Substitutions in an antibody Fv against an Activator of Hsp90 ATPase 1 family protein

The starting design was an antibody Fv modelled against the strands and adjoining loops of an Activator of Hsp90 ATPase 1 family protein.

Target: MYSTLRYTLESNGTTYENDNINASLLVELISNLELQEFVVLQPSELVEGSMYMQAAALEEPGQMVAEIRLQEGEDGFRHYSCRTTDTTGIIQWFLDYWGKQQLPQLESWQDITHEFD

Starting design: VH: QVQLVQSGAEVKKPGASVKVSCKASGYTFTLDYINWVRQAPGQGLEWMGWINPSNGKTNYAQKVQGRVTMTADTSTSTAYMDLRSLRSDDTAVYYCARQVIIGNLVLIGVWGQGTTVTVSS VL: DIVMTQTPLSLSVTPGQPASISCKSSQSIVESDGNTYLYWYLQKPGQPPQLLIYKVSLRASGVPDRFSGSGSGTDFTLKISRVEAEDVGIYYCMQLKDKRITFGQGTKVEIK

A model of the two together, with the target as the first chain:
Amino acid sequence: MYSTLRYTLESNGTTYENDNINASLLVELISNLELQEFVVLQPSELVEGSMYMQAAALEEPGQMVAEIRLQEGEDGFRHYSCRTTDTTGIIQWFLDYWGKQQLPQLESWQDITHEFD
Amino acid sequence: QVQLVQSGAEVKKPGASVKVSCKASGYTFTLDYINWVRQAPGQGLEWMGWINPSNGKTNYAQKVQGRVTMTADTSTSTAYMDLRSLRSDDTAVYYCARQVIIGNLVLIGVWGQGTTVTVSS
Amino acid sequence: DIVMTQTPLSLSVTPGQPASISCKSSQSIVESDGNTYLYWYLQKPGQPPQLLIYKVSLRASGVPDRFSGSGSGTDFTLKISRVEAEDVGIYYCMQLKDKRITFGQGTKVEIK
Repeated sequence: MYSTLRYTLESNGTTYENDNINASLLVELISNLELQEFVVLQPSELVEGSMYMQAAALEEPGQMVAEIRLQEGEDGFRHYSCRTTDTTGIIQWFLDYWGKQQLPQLESWQDITHEFD
Repeated sequence: QVQLVQSGAEVKKPGASVKVSCKASGYTFTLDYINWVRQAPGQGLEWMGWINPSNGKTNYAQKVQGRVTMTADTSTSTAYMDLRSLRSDDTAVYYCARQVIIGNLVLIGVWGQGTTVTVSS
Repeated sequence: DIVMTQTPLSLSVTPGQPASISCKSSQSIVESDGNTYLYWYLQKPGQPPQLLIYKVSLRASGVPDRFSGSGSGTDFTLKISRVEAEDVGIYYCMQLKDKRITFGQGTKVEIK
């Protein structure tokens, strides 16, 4: 299904191409996110309908946000957001998304699609 | 490397139109808004509007409403700003800038190099 | 649209001395989420603007700590504790509210 699947990762102005992405890099970048820093992980094809996953540090101590965008219809999308202090959880979501092409369970995430109108 | 690269300088006559391009690389073009900001010679920065490449929605500054059209071509990761019915006071450097939105992190930090548009008789 | 008014419009500073730039909005720029999306940019000669401060007081990556932002509601300030030669340029405040952007007129900072 994904034999040609490639990922691109953006972090702090740097773009990592598929062959330079690995589990250690994802752990390092997410564990060390500072204020104004973020990561965006994008597959070359939809992964279970998802266009990308991203995360950023928030100014409240220990707070982070993780977000995922799903394609909806031909030209639409739904955008989900989760604020958390669980950095290890965010790392696992990214590892599953990248390494296993699996999405987090989104039932508890907030649908913030309307913020992009 | 994240960057925005704009089209070259343009010289136009009053009444003509100009279309400036802004090609994005190093990030997912549809994630974020593209803002257009211009700067007349010796003057300050003036916001013209933004486009959301993911859905084509736009928001234009009042001063240019009715004369500007912003579009995005997701297949080429390129945003366009088309300004019509040009006047001499449209002479400016036109910038595109990436607006990142992740939670309450809202940053406009990556700018194109600018495109000089000269409108003269 | 919200008008952003900067004072002074021009500032000539002896190297090593402080500088202070005021930015006032015509109405409150506090968003419905409680955040204030106020930014400061430096435009050096011949360059695009570069981000210095976001959300009133948070420094962008690589920005020296001699730059600080403060304020609330309608009144905002950028301070440079010790102006250096590389700080020459035009400083702009920028607001983002209701998905719309306006800039202040700019403050030119020169070394005398």

Binder residues carry H: or L: for the heavy or light chain, and target residues have no prefix. Numbering is sequential along each chain. Nothing was measured at the bench: the structures were predicted, and each outcome was judged from the computed interface.

CDR-H3 lay across Q36, F38, Q54 and A56, while CDR-H1 covered V40, Q42 and Y52. CDR-H2 reached F77 and the C-terminal F116 and D117. The light chain met Q36, E59 and the backbone of that same tail. Each mutant was built on the best design so far, called the parent sequence.

1. H:G103A added a methyl group to a CDR-H3 glycine whose backbone hydrogen-bonded to E67. The modelled interaction was essentially unchanged, and the parent sequence stayed. The alanine kept that bond and rested against V65, so there seemed to be room for it but little to gain.

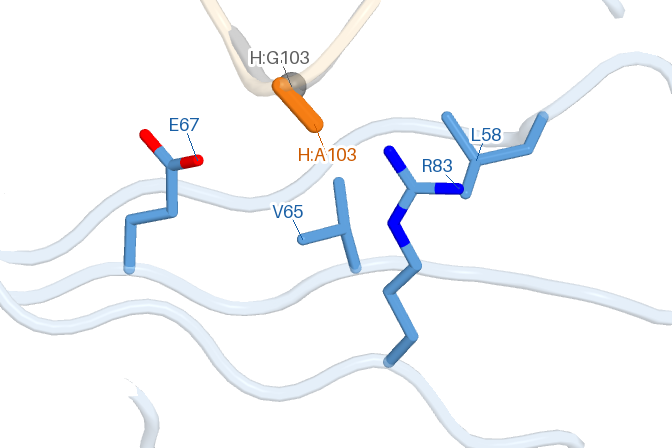
H:G103A beside V65 and E67, with the old side chain gray, the new one orange and target residues blue. In every panel, a dashed line is a polar contact in that particular model; some don't hold up in repeat predictions, and the text doesn't count them.

2. H:I102N + H:L105H made two CDR-H3 side chains polar. The isoleucine had lain on F38, Q54 and A56, and the leucine on Q36 and F38. This mutant underperformed badly in silico and was dropped. The asparagine stayed on F38 and Q54 and bonded to the A55 backbone, while the histidine moved to L35, A56 and A57, also finding backbone partners. The new hydrogen bonds probably could not repay the loss of hydrophobic cover around F38, though neither substitution was tested alone.

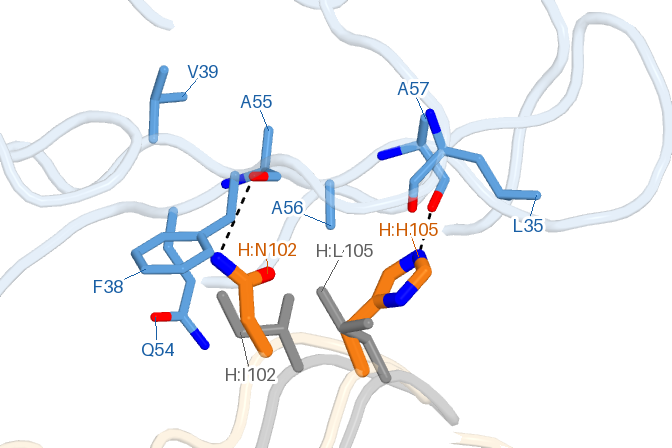
H:I102N + H:L105H with L35, F38, Q54, A55, A56 and A57.

3. H:Y33D + H:I102M changed a CDR-H1 tyrosine bonded to the F116 backbone, along with the isoleucine over F38, Q54 and A56. The pair was predicted to weaken binding and was not kept. Methionine preserved the isoleucine's contacts, whereas aspartate found no lasting partner. That casts suspicion on the aspartate without clearing the more flexible methionine.

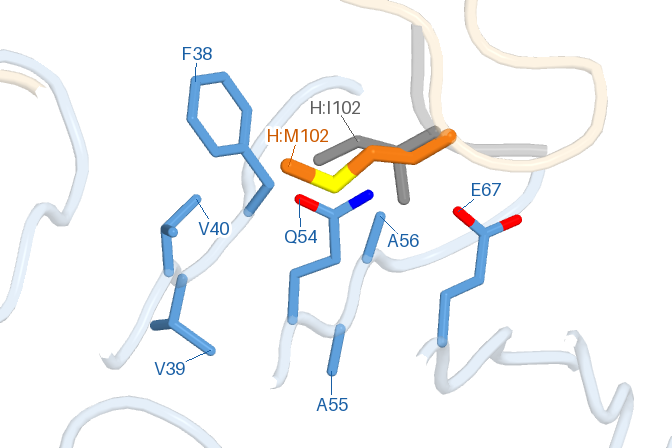
H:I102M among F38, V40, Q54, A56 and E67.

4. H:N52D + H:N104W replaced a CDR-H2 asparagine bonded to the F116 backbone and a CDR-H3 asparagine that grazed L58. The modelled interaction got weaker, so the parent sequence stood. Tryptophan settled against L58 and R83, but the aspartate lost hold of the target. A negative charge may suit the acidic tail poorly, and the bulky ring may have had its own cost.

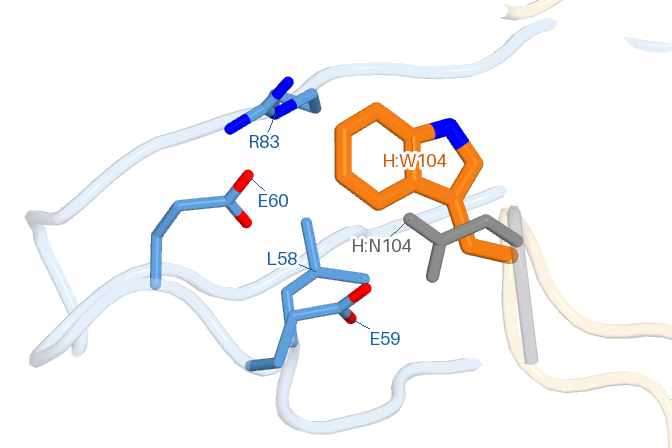
H:N104W near L58, E59, E60 and R83.

5. H:I102N + L:R59S paired a change at the isoleucine on F38, Q54 and A56 with one at a CDR-L2 arginine that only brushed Q36. Predicted binding weakened sharply, and the mutant was set aside. The Fv could not be placed reliably, leaving no new contacts to interpret. Since both mutants containing H:I102N fell far behind, this site probably prefers a nonpolar side chain.

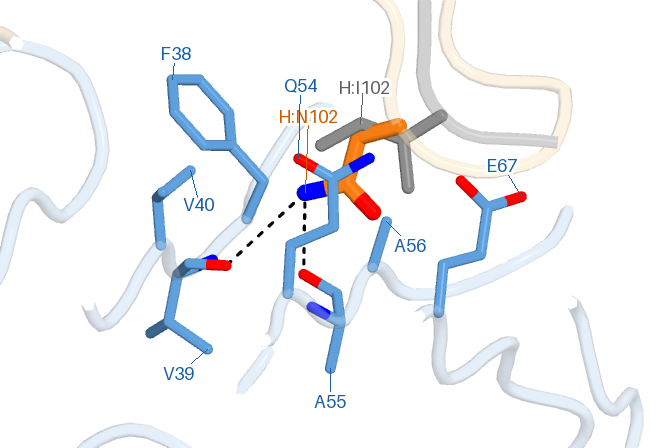
H:I102N shown with F38, Q54, A55 and A56.

6. H:S54A removed the hydroxyl from a CDR-H2 serine lying against F77. The mutant outperformed the parent sequence in silico and took its place. Alanine kept the F77 contact, and a plain methyl is plausibly a better neighbour for that ring than a hydroxyl that must shed water. Elsewhere, H:Q1 gained hydrogen bonding to T15 and H:V2 lost its backbone bond to G13.

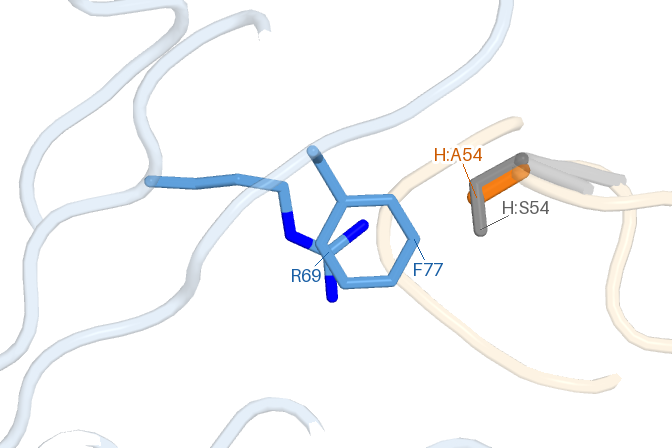
H:S54A next to R69 and F77.

7. H:A54Y + H:N104Y put tyrosines in place of the alanine on F77 and the asparagine skimming L58 and E59. Together they were expected to hurt considerably, and neither was carried forward. H:Y54 spread over M51, G76 and F77 and bonded to the G76 backbone, while H:Y104 bonded to R83. However, the bonds from H:T30 to R69 and from H:Q1 to T15 disappeared. Accommodating the rings may have disturbed how the heavy chain sat.

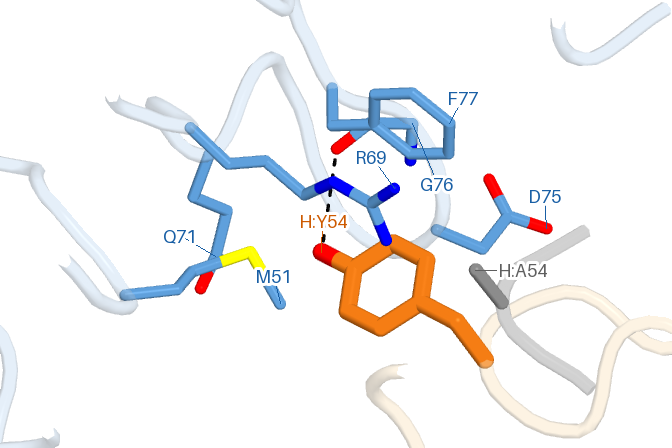
H:A54Y with M51, R69, G76 and F77.

8. H:G103A + L:N35Y revisited the glycine bonded to E67 and changed a CDR-L1 asparagine that scarcely reached E59. The modelled interaction got stronger, making this the parent sequence. Alanine again touched V65 and kept its E67 bond, the tyrosine hydrogen-bonded to E60, and H:V2 regained its bond to G13. The tyrosine's longer reach is the likelier explanation, since H:G103A alone had been neutral, although that comparison preceded H:S54A.

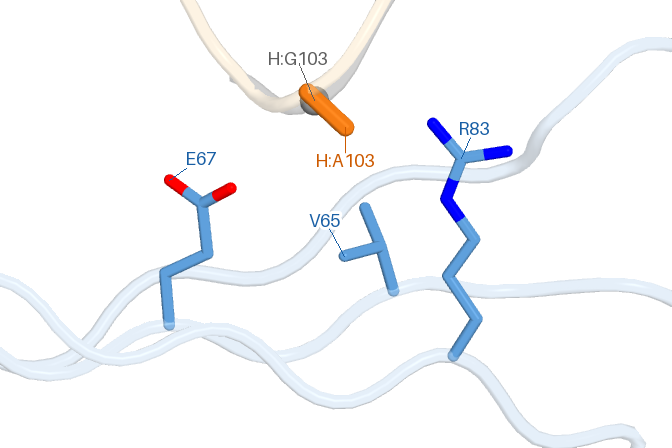
H:G103A alongside V65, E67 and R83.

9. H:Y33D, now alone, replaced the tyrosine that leaned on F116 and bonded to its backbone. It underperformed by a wide margin in silico, so the tyrosine stayed. Aspartate made no persistent contact, and H:I101 also came away from F116. The likely costs were lost packing around F116 and a carboxylate brought near E115 and D117.

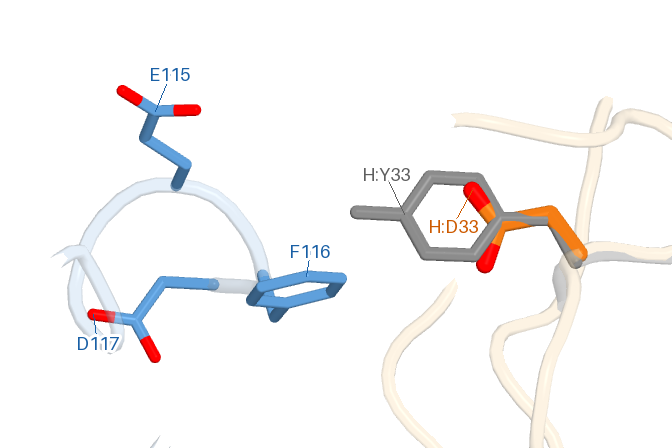
H:Y33D beside E115, F116 and D117.

10. H:R98Y exchanged the arginine at the base of CDR-H3, which formed a salt bridge with E10. The substitution was predicted to weaken binding and was discarded. Tyrosine did not engage the target, and H:V2 let go of E10 and G13. The charge pair appears to have helped hold down this edge of the interface.

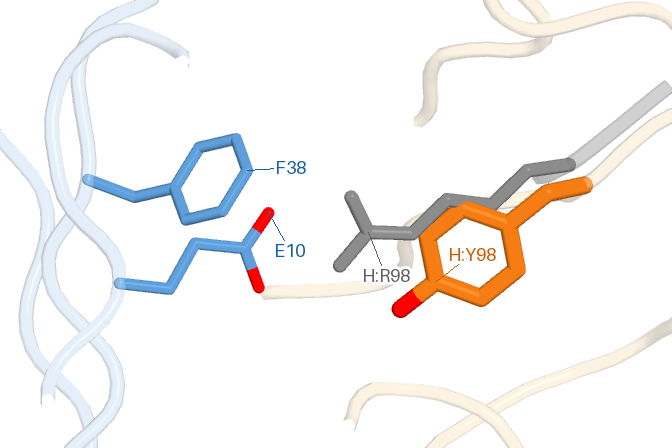
H:R98Y with E10 and F38.

11. H:N104F placed a phenyl ring where asparagine had made glancing contact with L58, E59 and R83. The modelled interaction became much weaker, and the parent sequence was retained. The ring lay against L58 and R83, and some contacts formed elsewhere, but hydrogen bonds to T15, G13 and the E115 backbone were lost. The local contacts do not explain so large a drop. Still, every mutant with an aromatic residue here fell behind, suggesting that bulk shifts the wider fit.

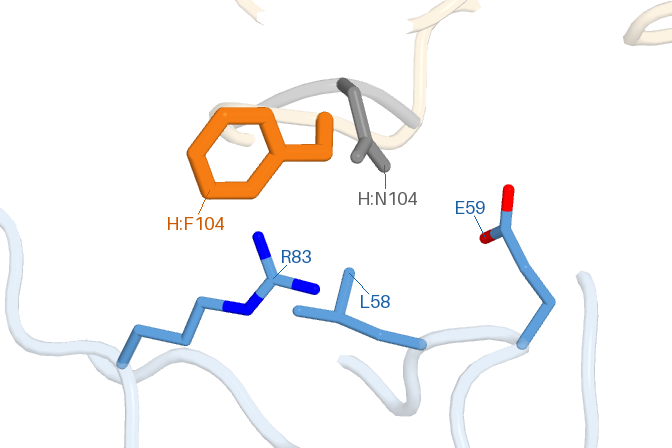
H:N104F near L58, E59 and R83.

12. H:L31I + H:N52V altered the CDR-H1 leucine on V40 and Y52 and the asparagine bonded to the F116 backbone. The combination was expected to hurt and went no further. Isoleucine kept the leucine's packing and added a backbone bond to R69. Valine hardly reached F116, H:I101 lost that residue, and H:Y33 switched its bond to the E115 backbone. A loosened grip on the tail seems the likeliest cause, as a valine side chain cannot hydrogen-bond.

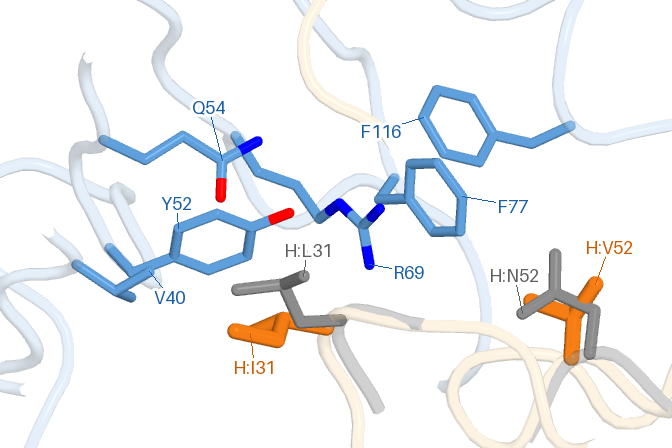
H:L31I + H:N52V with V40, Y52, R69 and F116.

13. H:G26H + H:N55I changed a CDR-H1 glycine whose backbone bonded to T15 and a CDR-H2 asparagine that touched F77 and bonded to the F116 backbone. In silico the mutant ran about level with the parent sequence, which was kept. Histidine preserved the T15 bond, which needs no particular side chain. Isoleucine stayed on F77 without the F116 bond, and the salt bridge from H:K57 to D117 lapsed. Those links may have mattered little, or nonpolar contact with F77 may have compensated.

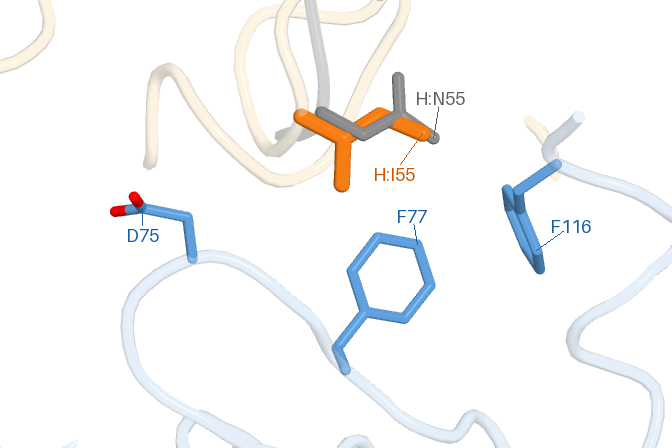
H:N55I beside D75, F77 and F116.

14. H:F29L + H:L31I changed two CDR-H1 residues, a phenylalanine with no lasting target contact and the leucine on V40 and Y52. The pair was predicted to strengthen binding and was carried forward. H:L29 likewise stayed off the target, and H:I31 retained only Y52. Elsewhere, L:S61 met Q36, while H:Q1 lost its bond to T15 and H:Y33 its bond to F116. These contacts do not explain the gain. The loop may have repacked internally, but neither substitution can be credited separately.

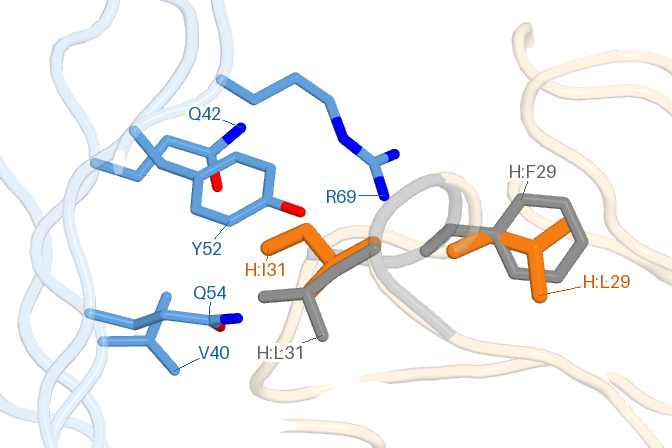
H:F29L + H:L31I with V40, Q42, Y52 and R69.

The best design overall was mutant 14, carrying H:F29L + H:L31I + H:S54A + H:G103A + L:N35Y. It far outperformed the starting design in silico, and its interface was predicted with confidence.

Final design: VH: QVQLVQSGAEVKKPGASVKVSCKASGYTLTIDYINWVRQAPGQGLEWMGWINPANGKTNYAQKVQGRVTMTADTSTSTAYMDLRSLRSDDTAVYYCARQVIIANLVLIGVWGQGTTVTVSS VL: DIVMTQTPLSLSVTPGQPASISCKSSQSIVESDGYTYLYWYLQKPGQPPQLLIYKVSLRASGVPDRFSGSGSGTDFTLKISRVEAEDVGIYYCMQLKDKRITFGQGTKVEIK

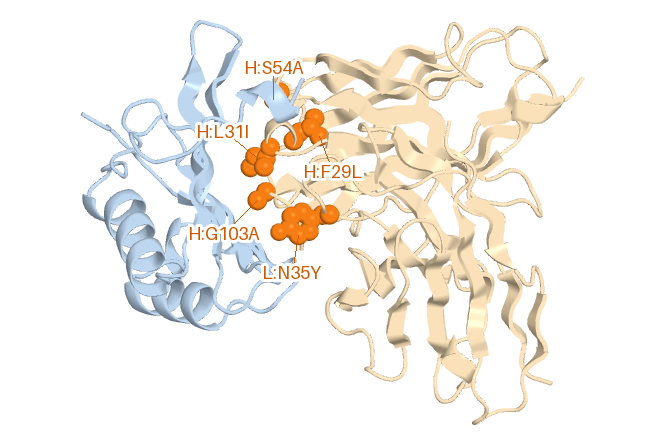
The whole final complex, with the target pale blue, the binder pale orange and side chains that differ from the start as orange spheres.

Against this target, the predictions favor a hydrophobic CDR-H3, with H:V100, H:I102 and H:L105 covering F38. Around that centre they favor arginine at H:98 for E10, and tyrosine at H:33 and asparagine at H:52 near F116. The value of H:Y33 probably goes beyond its hydrogen bond, which the best design lacked. A small nonpolar residue at H:54 suits F77. Tyrosine at L:35, reaching E60, was favored together with alanine at H:103, and leucine at H:29 together with isoleucine at H:31.

The predictions argue against polar residues over F38, acidic residues facing the acidic tail, and aromatic bulk at H:104. They also give little reason to pursue extra contacts for their own sake, since several mutants gained them while the modelled interaction weakened.